Here is the target, a cyclin from Erysiphe, possibly one domain of it: MKVLPFKYELCPAEDLVVLISSMIQELIHTNDNLSAQTNVLTRFHSRTAPGISVPDYLRRLVRHATLTPPLLITIIYYMDRLCLLYPDFTVNSLTIHRFLITACTVACKGLCDAFWSNSIYARVGGIKFHELGLLELDFLYRLDWRIIPHPETLADYYQRLVARTLDYKIEPEEIKKA
And here is the binder we begin with, a 65-residue minibinder: MIIYLTEEEYKKRRKKYLINYLLEQSGGDLEKVLKYLPEMKEFLKRHGFDEIEIYDEVKEKIKKQ

Predicted structure:
């Protein structure tokens, strides 16, 4: 069991990649079994499941798109909101990669002072420049351009993400007596 | 619940994001901007943005480049 920092901003990116990938892989396992019954095609659907694994794709985004721990958690916030707002939106093997690069692009542009161009995000994500622009706009429309979560919201998602497993726990908040 | 940004601050950030999106997708081509804006019309109205104002701001930024 590994102890993680109380503040999500201090959590190592690789530990978040492990946690997020595990959650996503569980969703994919469940939803791939059900997709034929209720699957509504969205712009996130690829023709076939990409060969790169979810954890390796996230590592690519961390390294080459400069995903920091707050941005990684922001992507989970976007995923949760989309699933809530659009019950037909499905996280599965055909949608996850296009979702991740789109969410990454939006999170970086929404939360950071500096970010890459769409030509770079498209290259890192393995999609065409024009297609990323279409995904970005569709994504923004679905979220009503409310793309900046409150820090307290991110802290809640971090706590809930870590609580999904026995392999990690969060150290208690350091409370100083006045 | 603590609100990090006011609605006015959110609106400013959405406008800045939108202008950057249009600049990047158009590649400085005003004809492409005219193609993108009609697709956004209802969204612009919902968030209090005027389509003509957005076009003019993009046009001004293209001229300054």

Cyclins are best known as the partners that switch on cyclin-dependent kinases. Our concern is one patch on this one. Helices supply much of it, including the target's K109, N118, F129, G133, E136, L137, L140 and Y141; a loop running from D144 to H150 supplies most of the rest. The patch mixes greasy and aromatic surface with charges of both signs.

The binder lays two helices and a short leading loop against it. In the starting model, binder residues I2 and Y4 in the loop sit on the target's H150. Helix 1 carries E7, Y10, R14, Y17, Y21, E24 and Q25 across the site, and helix 2 brings M40, F43, R46 and H47 towards L137, Y141, D144 and W145. Nobody has measured any of this: the complexes are computer models, and the binding outcomes are predictions drawn from them.

The template is the best design so far, and each candidate changes it. Try to answer before reading on.

Q: Is the R46F variant expected to keep, gain or lose binding to the target?

A: It is likely to lose binding, and by a large margin, so the template stands. R46, on the binder's helix 2, forms a salt bridge with the target's D144. F46 still rests against D144 but cannot pair with its charge, and neighbouring H47 loses its hydrogen bond to the same residue. A plausible reading is that a neutral aromatic ring is a poor partner for an acid.

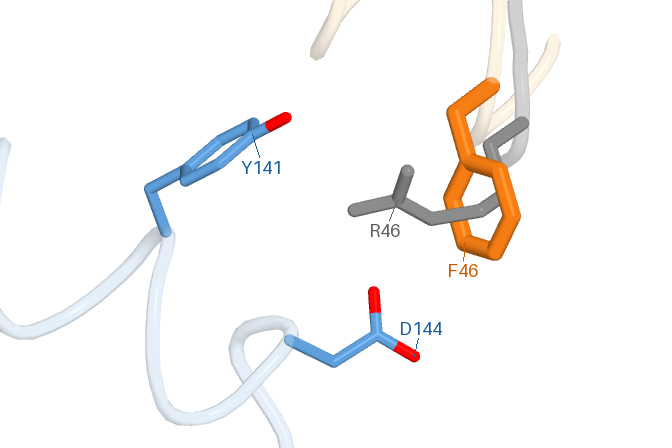
Close-up of R46F beside the target's Y141 and D144, with the old side chain gray, the new one orange and the target's residues blue. Each close-up shows one of several predicted models, with close polar atoms joined by dashes; the text goes by what most predictions agree on, which may be fewer bonds.

Q: Does E24K improve binding, or is it a liability?

A: It's a serious liability in the prediction, and E24 stays. Near the end of helix 1, E24 pairs with the target's K109, touches S117, N118 and F129, and hydrogen-bonds to the backbone of N118. The model finds no reliable placement for K24. Reversing the charge probably sets lysine against lysine, since K109 is also positive.

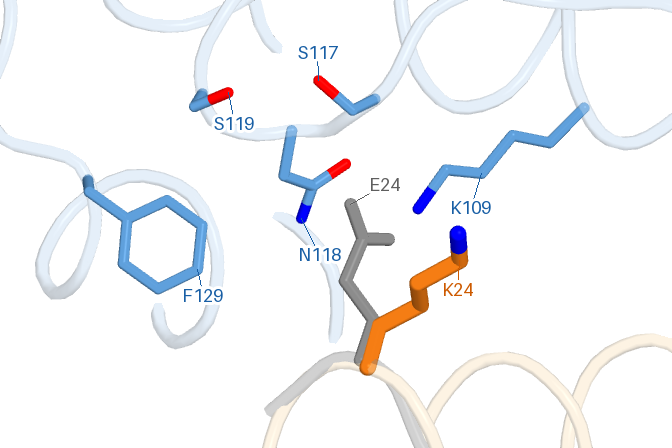
Close-up of E24K, with the target's K109, S117, N118, S119 and F129.

Q: What does Y21L do to the interaction with the target?

A: It is predicted to loosen it, plainly though not drastically, so the template is unchanged. Y21, in the middle of helix 1, lies against the target's G133, E136 and L137 and hydrogen-bonds to the backbone of G133. L21 keeps E136 and L137 but loses G133 altogether. Elsewhere, I2 and Y4 pick up contacts while E7 drops its salt bridge with R146. Leucine has no hydroxyl, so the missing hydrogen bond is a likely part of the cost.

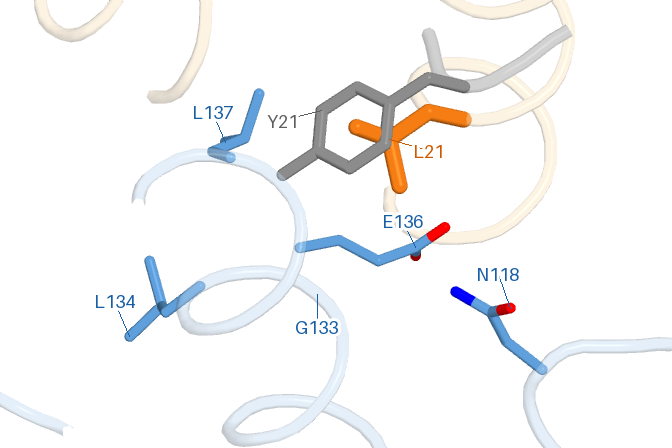
Close-up of Y21L, with the target's N118, G133, L134, E136 and L137.

Q: Does F43R compromise binding?

A: No, binding is predicted to stay about as it was, and the template keeps F43. This helix 2 residue lies against the target's Y141 and W145; R43 holds on to Y141 only. The surroundings shift too: H47 gains Y141 and W145, while R46 loses its salt bridge with D144. Perhaps the gains offset the losses, with arginine's long chain still able to lie along a tyrosine.

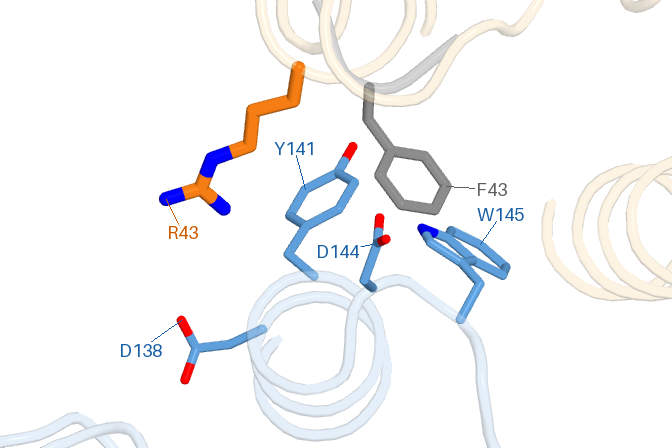
Close-up of F43R, with the target's D138, Y141, D144 and W145.

Q: Rank N20P against the template: which binds the target more strongly?

A: The template, by a wide predicted margin, so N20 remains. Yet N20, within helix 1, makes only slight contact with the target's K109 and F115, and P20 makes none that lasts. So little contact can hardly account for so large a drop. Proline disfavours the interior of a helix, and the damage probably comes through the helix itself, which carries much of the interface. Contacts at Y4, Y10 and M40 do change in the model.

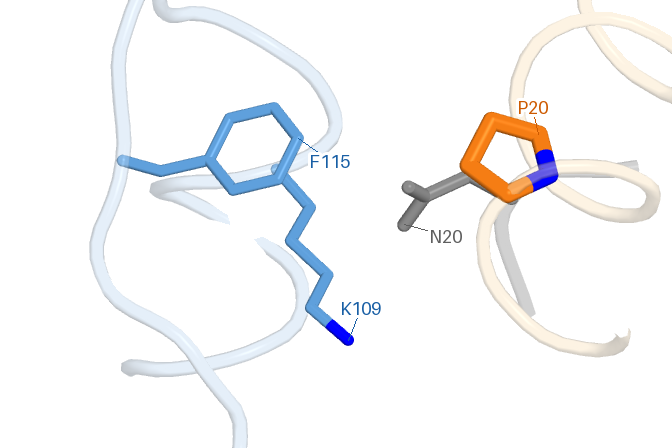
Close-up of N20P, with the target's K109 and F115.

Q: Is the I2V variant going to bind the target worse?

A: No, about equally, by the prediction, and the template keeps I2. This residue sits in the leading loop, against the target's H150. V2 stays there and also reaches E152. One modest greasy side chain replaces another, which fits the lack of change.

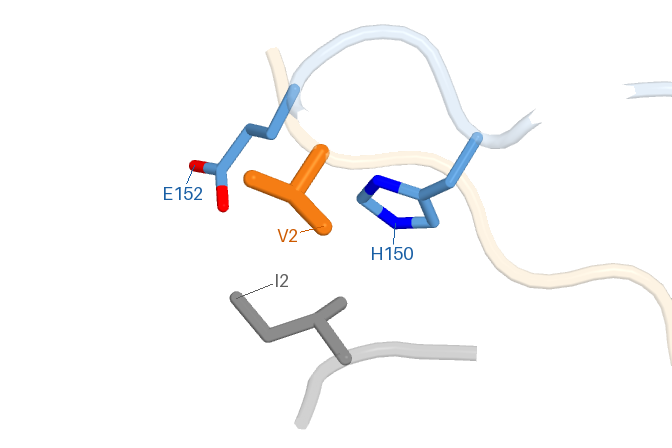
Close-up of I2V, with the old binder laid onto the new pose and the target's H150 and E152 shown.

Q: We return to position 24. Would E24Y keep, gain or lose binding?

A: It is likely to lose a great deal of it, and E24 stays once more. Y24 only grazes the target's K109; the salt bridge, the contacts with S117, N118 and F129, and the hydrogen bond to N118's backbone all go. Tyrosine is bulky and uncharged, so it probably fits poorly where a smaller acid sat.

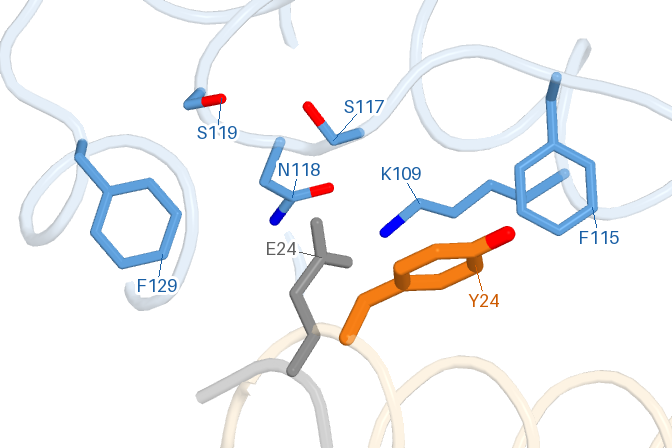
Close-up of E24Y, with the target's K109, F115, S117, N118, S119 and F129.

Q: Does Y4D improve binding, or is it a liability?

A: Neither; the prediction is neutral, and the template keeps Y4. In the loop, Y4 rests on the target's H150, and so does D4. Swapping a large aromatic for a small acid sounds drastic, but the one contact here survives it, so this position seems undemanding.

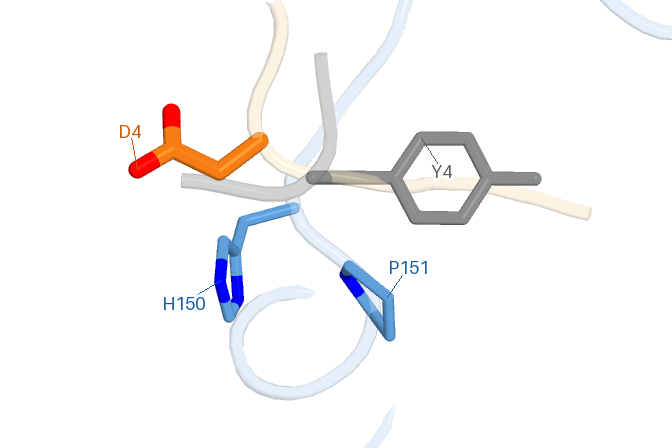
Close-up of Y4D, with the target's H150 and P151.

Q: What does E24L do to the interaction with the target?

A: It is predicted to loosen it severely, so the template still carries E24. L24 stays near the target's K109, F115, N118 and F129 but touches each only lightly, with neither salt bridge nor hydrogen bond. Leucine is close to glutamate in size, which suggests that polarity matters here as well as bulk.

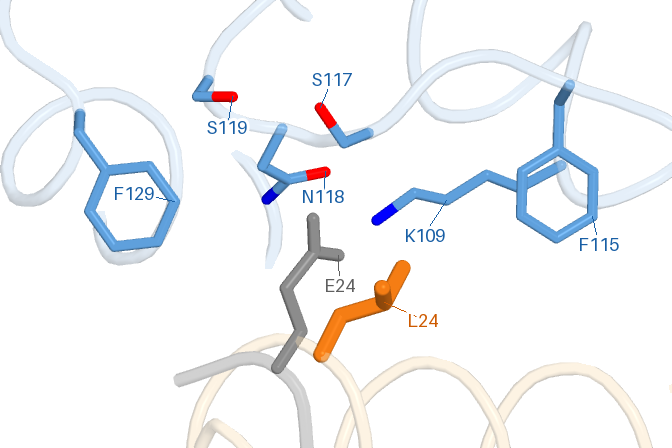
Close-up of E24L, with the target's K109, F115, S117, N118, S119 and F129.

Q: Does F43Y compromise binding?

A: No, it is expected to be intact, about level with the template, which keeps F43. On helix 2, Y43 covers the same two target residues, Y141 and W145. One aromatic ring stands in for another, and the added hydroxyl finds no partner of its own in the model.

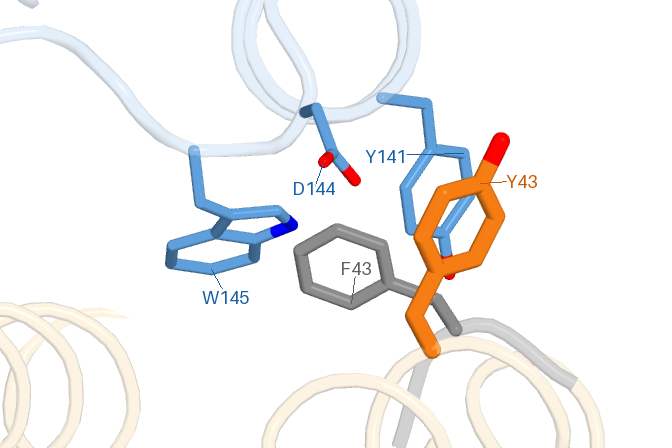
Close-up of F43Y, with the target's Y141, D144 and W145.

Q: Rank E24D against the template: which binds the target more strongly?

A: The variant, by the prediction, so D24 joins the template. The contacts explain this only in part. D24 gives up the salt bridge with the target's K109 and the contact with F129, yet keeps S117, N118 and the hydrogen bond to N118's backbone. That bond is what K24, Y24 and L24 all lack, so it may count for more than the salt bridge. Why the shorter acid should beat glutamate, the contacts do not say.

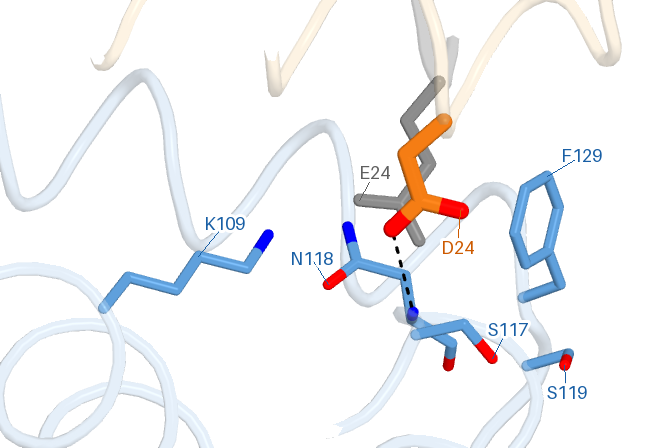
Close-up of E24D, with the target's K109, S117, N118, S119 and F129.

Q: Is the Y17W variant, built on the D24 template, going to bind the target worse?

A: Yes, far worse, by the prediction, and Y17 stays. In helix 1, Y17 touches the target's K109, E136, L140, W145 and I147 and hydrogen-bonds to E136. W17 keeps that bond, along with L140 and W145, and adds L137, but it loses K109 and I147. Binder residues L18, Y21 and M40 each lose a contact too. Tryptophan's extra bulk may be more than this crowded spot accepts.

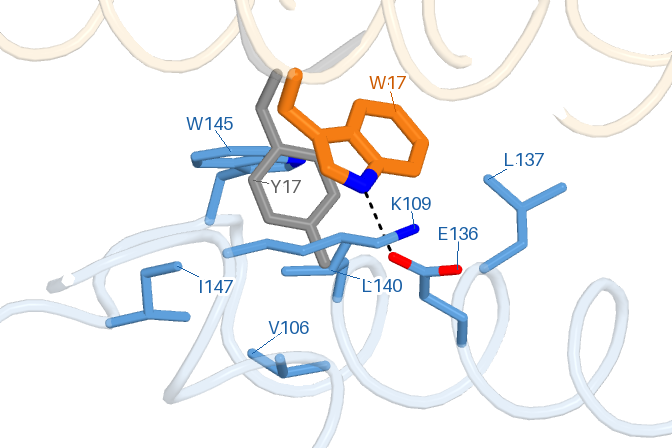
Close-up of Y17W, with the target's V106, K109, E136, L137, L140, W145 and I147.

Q: Is F43H expected to keep, gain or lose binding?

A: It is likely to keep it, about level with the template, where F43 remains. In the current model F43 touches only the target's W145. H43 reaches L137, L140, Y141 and W145 and hydrogen-bonds to W145, yet no gain is predicted. The contacts alone would have suggested one, and they don't explain its absence.

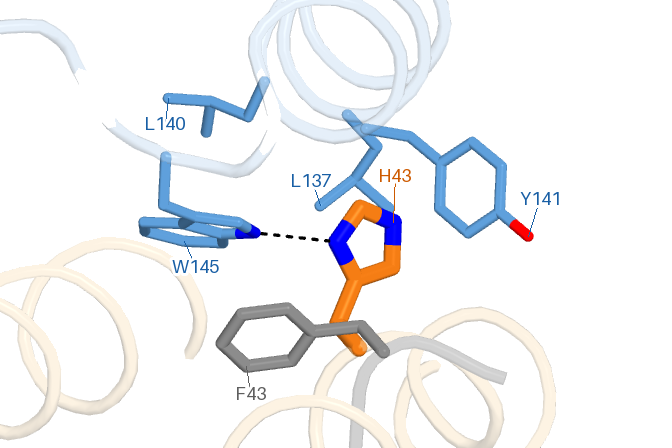
Close-up of F43H, with the target's L137, L140, Y141 and W145.

Q: Does I2R improve binding, or is it a liability?

A: Neither; it is predicted to be neutral, and I2 stays. The loop residue I2 now sits against the target's P151. R2 moves to E152 and forms a salt bridge with it, as opposite charges would allow. Perhaps that bridge is exposed to water and merely repays the greasy contact it replaces.

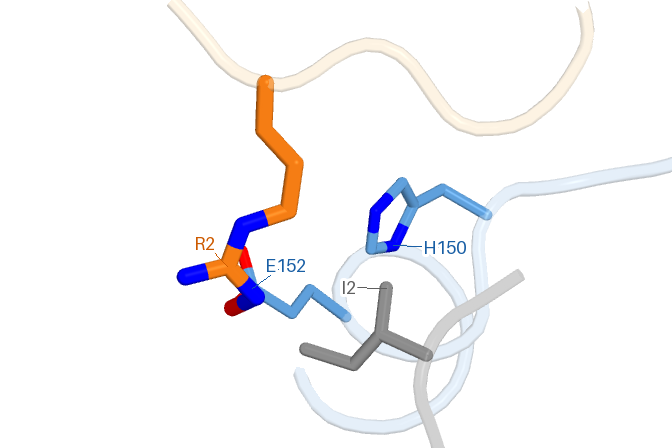
Close-up of I2R, with the old binder laid onto the new pose and the target's H150 and E152 shown.

Q: What does R46I do to the interaction with the target?

A: Nothing notable; it is predicted to hold, and the template keeps R46. I46 gives up the salt bridge with the target's D144 and settles on Y141 instead. R46F also lost that bridge and fared far worse, so its loss alone cannot explain the earlier result. Isoleucine is smaller than phenylalanine, which may help, but the two were tried on different templates.

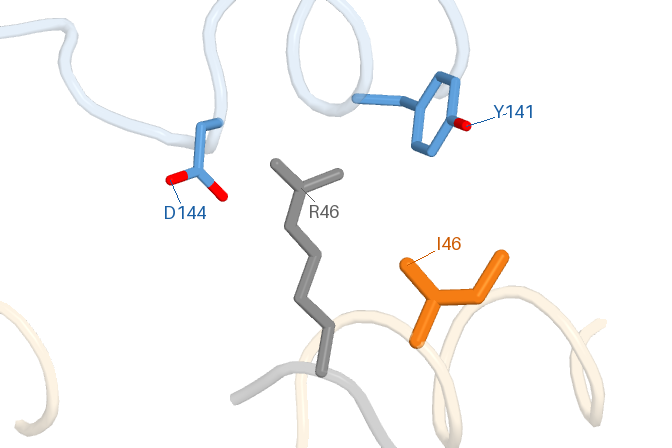
Close-up of R46I, with the target's Y141 and D144.

Q: Does Y17E compromise binding?

A: Yes, severely, by the prediction, so Y17 stays. The model cannot place E17 dependably, and the tyrosine's contacts with the target go with it. Glutamate has no ring to offer L140 and W145, and its negative charge would probably be unwelcome beside the target's E136.

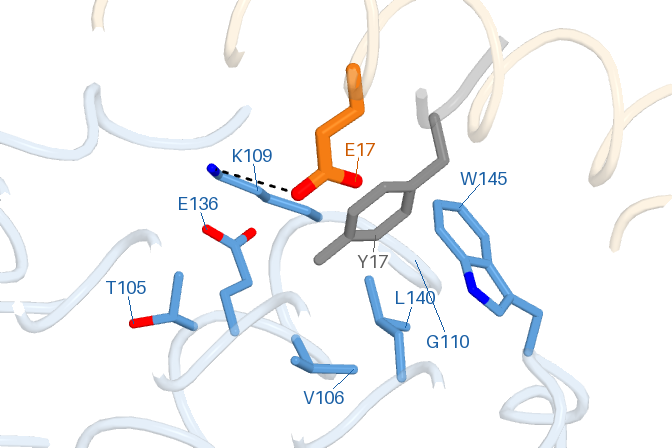
Close-up of Y17E, with the target's T105, V106, K109, G110, E136, L140 and W145.

Q: Rank H47F against the template: which binds the target more strongly?

A: The variant is predicted to be stronger, and F47 joins the template. On helix 2, H47 touches and hydrogen-bonds to the target's D144. F47 loses the bond but still touches D144 and adds Y141 and W145. Nearby, F43 gains L137 and R46 gains Y141, while L18 loses W145. A greasy ring probably suits two aromatic neighbours better than histidine does.

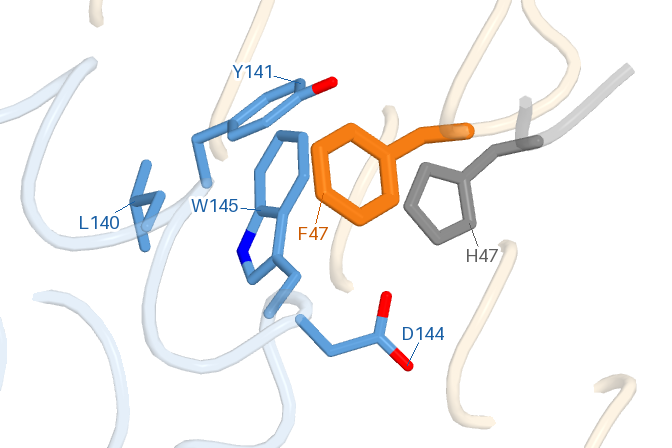
Close-up of H47F, with the target's L140, Y141, D144 and W145.

The overall best is therefore the starting design with E24D and H47F, predicted to bind far better than the start: MIIYLTEEEYKKRRKKYLINYLLDQSGGDLEKVLKYLPEMKEFLKRFGFDEIEIYDEVKEKIKKQ

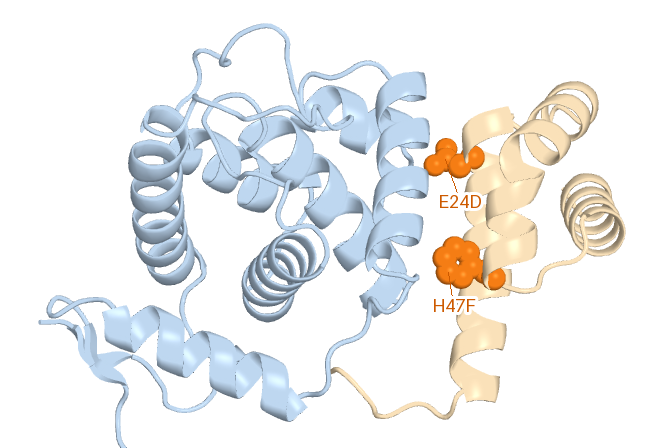
The whole final complex, with the target pale blue, the binder pale orange and the side chains that differ from the start, D24 and F47, as orange spheres.

So what does this target want from a binder? The predictions favor a tyrosine at 17, against the target's K109, E136, L140 and W145; both a larger aromatic and an acid fail there. They favor a tyrosine at 21 too, reaching G133's backbone, though only leucine was tried instead. At 24 they favor a short acid that hydrogen-bonds to N118's backbone; lysine, tyrosine and leucine all do badly. At 47 a phenylalanine over Y141 and W145 looks better than histidine.

Other positions are more forgiving. Position 43 accepts phenylalanine, tyrosine, histidine or arginine, and loop positions 2 and 4 tolerate every change tried. At 46, arginine or isoleucine serves, while phenylalanine is best avoided, with the caution that the backgrounds differed. And keep proline out of the middle of helix 1, even at a residue that hardly meets the target.